# Changing a minibinder against an SDR family oxidoreductase

The target was an SDR family NAD(P)-dependent oxidoreductase from Pseudomonadota.

Target sequence: MVIATGMLSGPTGAPEKRLADLNAAHMAASFTINTIGPALALAHFSQLLPKNEHGVLAVLSAKVGSIGDNRLGGWYSYRASKAALNMLLKTASIEIARTHPKAVLAALHPGTVDSALSAPFRGAQIGRRPTDAARDLLAVLDGLQPQDSGGFWAYDGKRLPW

Starting binder: DNHRYVVARLDYDLRRRIATFRVFVVKRDGNSKLVKVMTFRGVPLYEYGSLVSRFARFVKRNYRRLLRMHQ

Modelled complex:
Amino acid sequence: MVIATGMLSGPTGAPEKRLADLNAAHMAASFTINTIGPALALAHFSQLLPKNEHGVLAVLSAKVGSIGDNRLGGWYSYRASKAALNMLLKTASIEIARTHPKAVLAALHPGTVDSALSAPFRGAQIGRRPTDAARDLLAVLDGLQPQDSGGFWAYDGKRLPW
Amino acid sequence: DNHRYVVARLDYDLRRRIATFRVFVVKRDGNSKLVKVMTFRGVPLYEYGSLVSRFARFVKRNYRRLLRMHQ
């Protein structure tokens, strides 16, 4: 089974707070790192999917990339780059379903292990952390069926709006 | 099922121009092993996509060997 996976690149600059903060270079960097890189990996790794057997391929996205869930605004480049990744994953799932009827493509929100809650930690002890997040995400993937392909899922198993 | 997961992690430090690509093999219980690291220095942003493709081709060609490194 193959999972193509999270882009854990650091921010390309401070998240935009205002519309006036948009910067072409910062936006281009965000899309290159958060959208184009994962999309190229997705394209290559899709070739590992078995044609007639269950196979799962996922990308790490972010809840803030949901257009339907966006209420707070801000973070223009980050939100847009993850929304674009979501569209690419969805588009790929439609194509792959025609040739790989048992394949599952999914976008995942890793639950943040929320850095807002954990950012004040002194030292590195968010506890749990990447290992626990990975287990939760893998559990979500193990439960997905071919009819679930092209979905956006949170680490707790909830389906997110695009 | 009982299958392991291959996790590819893609990192790019824009300021330092360093791309770091990692492969983990992760068992269903969350037990994971780092089985490959590829580091590229001096990478301008416009070359990042080609390096990701190069890494992805490596993983694709070596997929079963990488899986066997964490049985």

Every structure and binding outcome described here was predicted by computation, and none was measured.

## The first two strands and the helix

The first candidate changed binder tyrosine 5 to tryptophan and serine 53 to asparagine. On the first strand, Tyr5 had rested against target Ile3, Leu138, Leu141 and Asp142, hydrogen-bonding to the last. In the helix, Ser53 had only grazed target Leu40 and His44.

The pair was expected to help, and this candidate became the parent sequence. Trp5 lost the hydrogen bond and exchanged target Ile3 for Val2 and Val56, while Asn53 hydrogen-bonded to target His44. A larger ring in a hydrophobic patch, a longer polar side chain, or both may have been responsible.

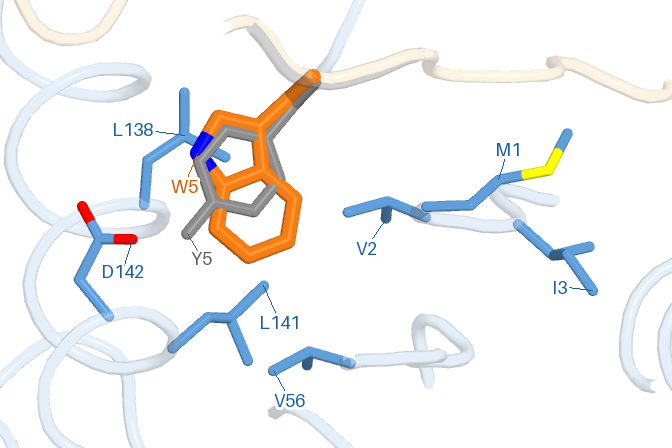
Tyrosine 5 to tryptophan, with the old side chain gray, the new one orange, and target residues including Val56, Leu138 and Asp142 blue. In every panel, a dashed line is a polar contact in that particular model; some don't hold up in repeat predictions, and the text doesn't count them.

Next came tyrosine 12 to glutamate on the first strand and leucine 45 to lysine in the helix. Both old residues had touched target Ile33, and Leu45 also met target Ala29 and Thr32. No difference was expected, so the parent sequence stayed. Glu12 still reached Ile33, whereas Lys45 only skimmed the target, suggesting that neither original side chain was essential.

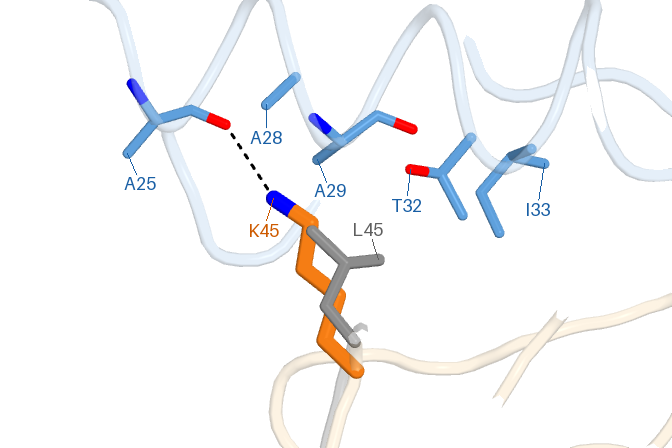
Leucine 45 to lysine, beside target Ala29, Thr32 and Ile33.

Alanine 8 to valine, on the first strand, was paired with tyrosine 63 to arginine in the helix. The old residues had lain against target Phe45 and Leu48, respectively. These changes were expected neither to help nor to hurt, and were dropped. Both contacts survived, as did the backbone hydrogen bond from position 8 to target Ala4, which probably explained the tolerance.

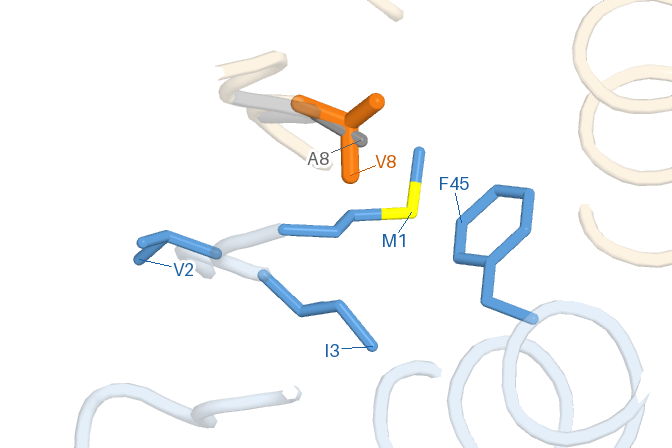
Alanine 8 to valine, with target Val2, Ile3 and Phe45.

Another candidate changed arginine 9 to lysine on the first strand and phenylalanine 24 to tyrosine on the second. Arg9 had touched target Pro120 and the like-charged Arg122, and Phe24 had covered target Ser118, Ala119 and Pro120. Predicted binding held level, and neither change was kept. Lys9 brushed target Ala4 and Ser118, and Tyr24 leaned on Ser118. Relief of charge repulsion may have offset the reduced packing.

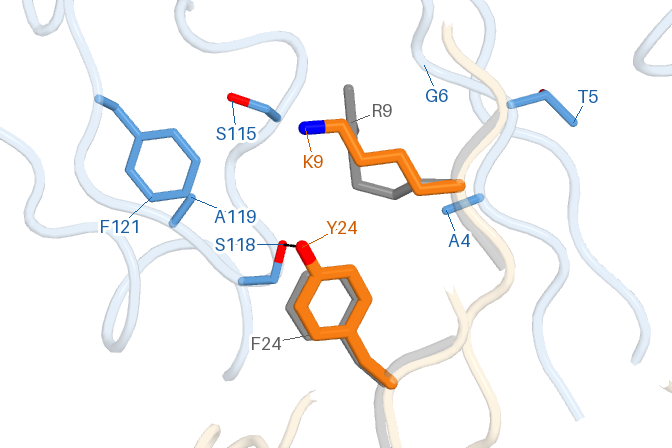
Arginine 9 to lysine and phenylalanine 24 to tyrosine, with target Ala4, Ser118 and Ala119.

## Around Gly30 and along the helix

Glycine 30 to alanine added a methyl group at the start of the binder's third strand, where Gly30 had lightly touched target Thr131, Ala134 and Arg135. This was expected to hurt greatly and was discarded. Ala30 made no consistent target contact. The contacts did not explain so large a loss, though glycine may have permitted a backbone turn that other residues adopt poorly.

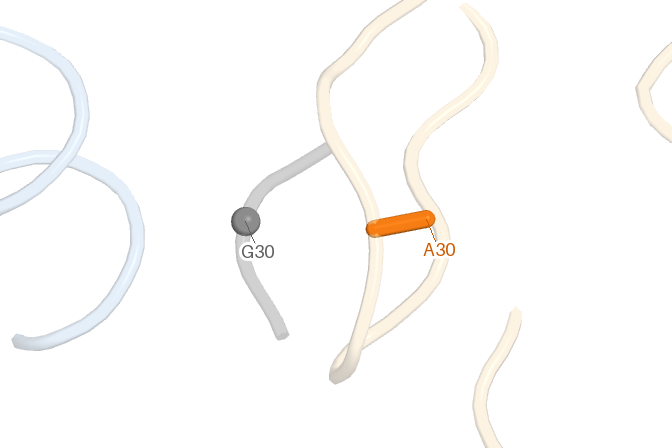
Glycine 30 to alanine, with the old binder overlaid on the new pose and no target residue near enough to draw.

Leucine 14 to glutamine, in a loop, came with alanine 56 to proline in the helix. Leu14 had contacted target Pro11, and Ala56 had sat against target His44 and Phe45. Together they were expected to hurt, and the parent sequence stood. Gln14 merely grazed target Ala29, while Pro56 kept both partners. Proline lacks the amide hydrogen that helices rely on, so it was a plausible cause, but so was the lost leucine contact.

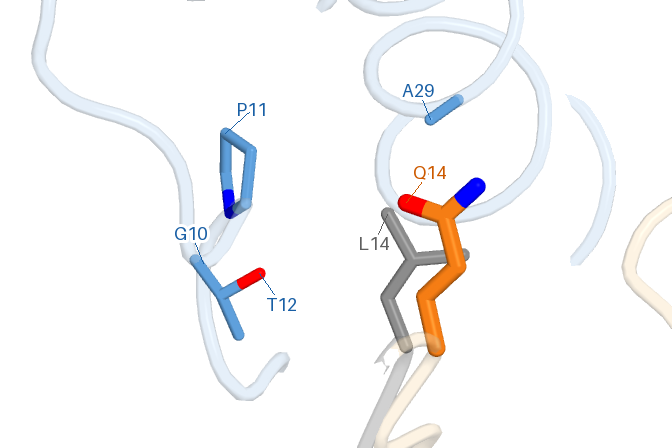
Leucine 14 to glutamine, near target Pro11, Thr12 and Ala29.

The following candidate combined arginine 22 to histidine, on the second strand, with glycine 30 to leucine. Arg22 had lain near the like charge of target Arg122, and Gly30 at the fringe of target Thr131, Ala134 and Arg135. The combination was expected to hurt badly and was set aside. His22 had no steady partner, and Leu30 met target Arg135, while binder Trp5 and Arg28 both lost target Asp142. Given the alanine result, removing glycine was the likelier cause.

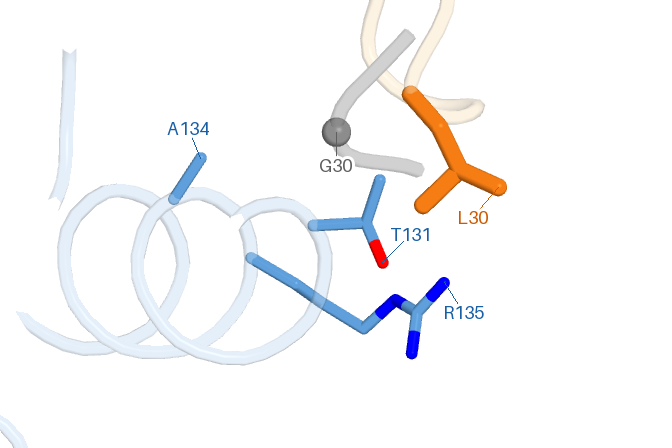
Glycine 30 to leucine, with target Thr131, Ala134 and Arg135.

Phenylalanine 24 to isoleucine was tried with valine 52 to serine. Phe24 had spanned target Ser118 through Pro120, and Val52, in the helix, had pressed on target Gly37. These changes were expected to hurt severely and were not retained. Ile24 lost steady contact with the target, and Ser52 scarcely reached Gly37. Either the aromatic ring or the hydrophobic cover over Gly37 may have mattered.

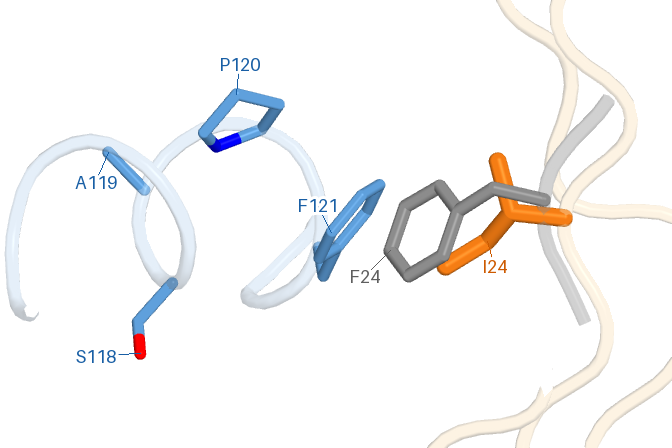
Phenylalanine 24 to isoleucine, with target Ser118 through Phe121.

## The first strand and its flanking loops

Histidine 3 to arginine altered the binder's N-terminal loop, where His3 had no consistent target partner. The change was expected to help greatly and entered the parent sequence. Arg3 had no consistent partner either, although binder Val7 shifted from target Phe121 to Leu117 and binder Leu14 gained target Gly10. Direct contacts left the gain unexplained, but longer-range attraction to target Asp142 was one possibility.

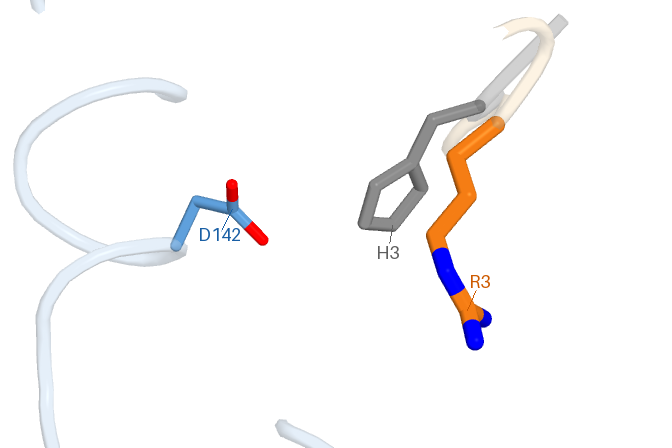
Histidine 3 to arginine, with target Asp142.

Leucine 10 to asparagine followed, at a first-strand position whose backbone had hydrogen-bonded to target Ala4 and Gly6. It was expected to hurt and was dropped. Asn10 held only the Ala4 bond, and binder Asp11 and Tyr12 also lost their bonds to target Gly6. Asparagine is a relatively poor strand former, so its short polar side chain may have unsettled this stretch.

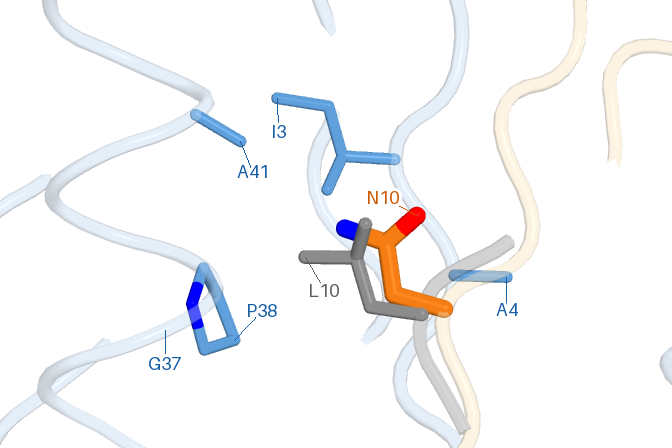
Leucine 10 to asparagine, near target Ala4, Gly37 and Pro38.

Tyrosine 12 to tryptophan enlarged a residue that had touched target Ile33 and paired its backbone with target Gly6 and Leu8. The expected effect was neutral, and tyrosine stayed. Trp12 kept Ile33 without the backbone bonds, and binder Tyr48 also reached Ile33. As with glutamate earlier, the position seemed tolerant.

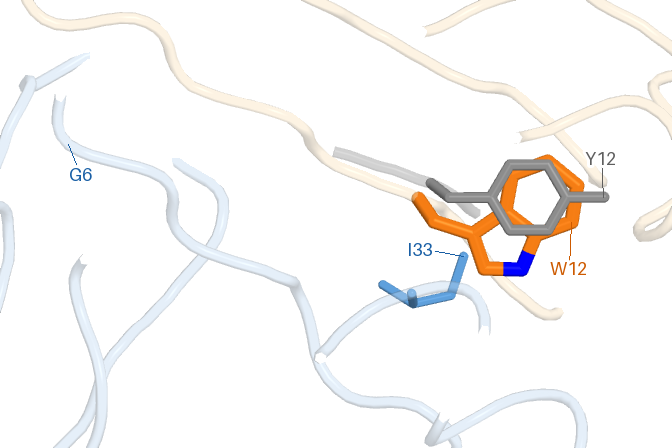
Tyrosine 12 to tryptophan, beside target Gly6 and Ile33.

Leucine 14 to isoleucine was combined with lysine 60 to arginine. Leu14 had touched target Gly10, Pro11 and Ala29, with a backbone bond to target Ser9. From the helix, Lys60 had hydrogen-bonded to target His44 and Gln47 and lain against Phe45 and Leu48.

The prediction hardly moved, leaving the parent sequence in place. Ile14 made only glancing contacts, and Arg60 rested on Gln47 and Leu48 without the hydrogen bonds. Those bonds and the loop packing apparently contributed little on balance.

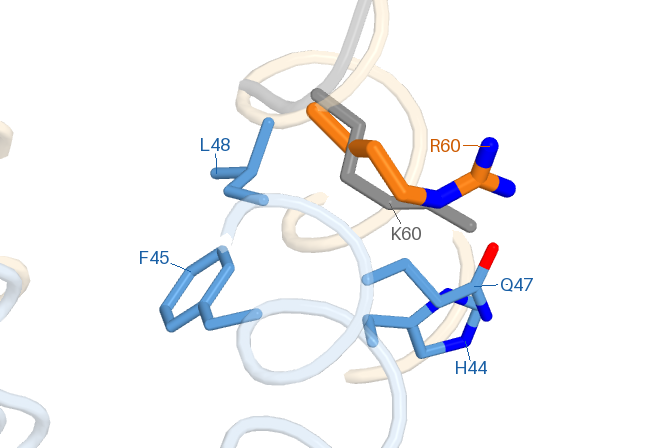
Lysine 60 to arginine, with target His44, Phe45, Gln47 and Leu48.

## The surface facing target Ala134 and Arg135

Aspartate 29 to leucine removed a charge from the binder loop before Gly30, where Asp29 had brushed target Thr131 and Arg135. It was expected to hurt a great deal and was discarded. Leu29 settled against target Arg135 and Leu138, but binder Val7, Arg9 and Asp11 lost contacts with target Leu117, Ser118 and Gly6, respectively. Aspartate often suits turns, and replacing it may have distorted the loop or shifted the binder.

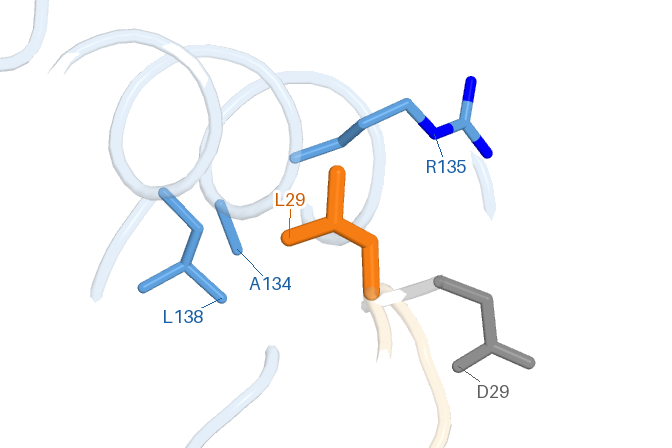
Aspartate 29 to leucine, near target Ala134, Arg135 and Leu138.

On the third strand, serine 32 to leucine replaced a residue with no steady target contact. This too was expected to hurt greatly, so serine remained. Leu32 reached target Ala134, yet binder Val7 lost target Val2 and Leu117, and binder Asp11 lost its bond to target Gly6. The extra bulk may have disturbed how the first strand sat.

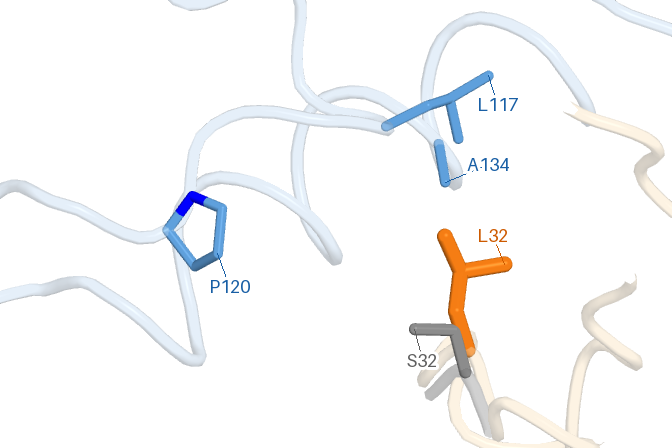
Serine 32 to leucine, with target Leu117, Pro120 and Ala134.

## The middle of the first strand

Arginine 9 to lysine returned, now with leucine 45 to phenylalanine. In this parent sequence Arg9 had hydrogen-bonded to target Ser118, and Leu45 had touched target Ala29, Thr32 and Ile33. Neither help nor harm was expected, and the pair was left behind. Lys9 lost the bond, Phe45 lay on target Ala28, Ala29 and Thr32, and binder Tyr48 picked up target Ile33 and Gly37. Both positions again appeared forgiving.

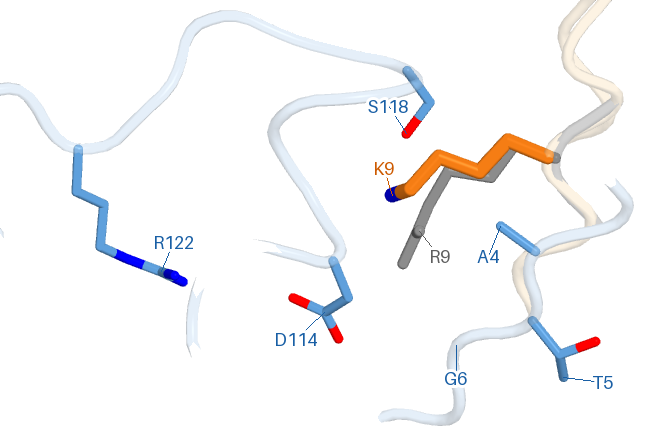
Arginine 9 to lysine, with target Ala4, Ser118 and Arg122.

Leucine 10 to glutamine was paired with arginine 28 to serine. Leu10 had made backbone bonds to target Ala4 and Gly6, and Arg28, in a loop, had formed a salt bridge with target Asp142.

The candidate was expected to help and became the parent sequence. Gln10 lay against target Gly37 and Pro38 without those backbone bonds, Ser28 grazed target Arg135, and binder Arg3 now contacted Asp142. Glutamine is longer than asparagine and better suited to strands, and Arg3 may have taken over from Arg28. Neither change was tested alone, so neither could be credited.

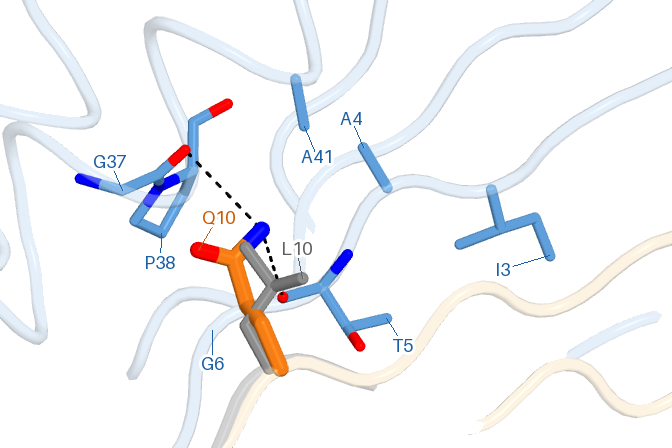
Leucine 10 to glutamine, with target Ala4, Gly6, Gly37 and Pro38.

## The whole interface

That candidate was the best overall, carrying Arg3, Trp5, Gln10, Ser28 and Asn53. Its interface was confidently modelled, and it was predicted to bind far better than the starting binder.

Final binder: DNRRWVVARQDYDLRRRIATFRVFVVKSDGNSKLVKVMTFRGVPLYEYGSLVNRFARFVKRNYRRLLRMHQ

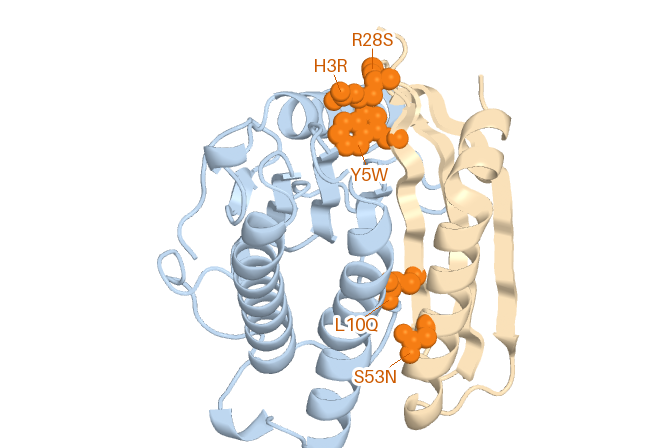
The final complex, with the target pale blue, the binder pale orange, and side chains that differ from the start as orange spheres.

The predictions favored a large aromatic at binder position 5, against target Val56, Leu138 and Leu141, and arginine at position 3, which ended in a salt bridge with target Asp142. Only the arginine's benefit was isolated. Small hydrophobic binder residues at 8, 56 and 59 surrounded target Phe45, while polar Asn53 and Lys60 hydrogen-bonded to target His44. Binder Gln10 and Val52 covered target Gly37, and Phe24 lay on target Ala119 and Pro120. Binder positions 9, 12, 45, 60 and 63 tolerated the substitutions tried.

The predictions also favored keeping binder Asp29, Gly30 and Ser32, since candidates with leucine at any of them gained a local contact yet fared far worse. They argued against asparagine at 10 and, less certainly because the changes came in pairs, against glutamine at 14, proline at 56, isoleucine at 24 and serine at 52.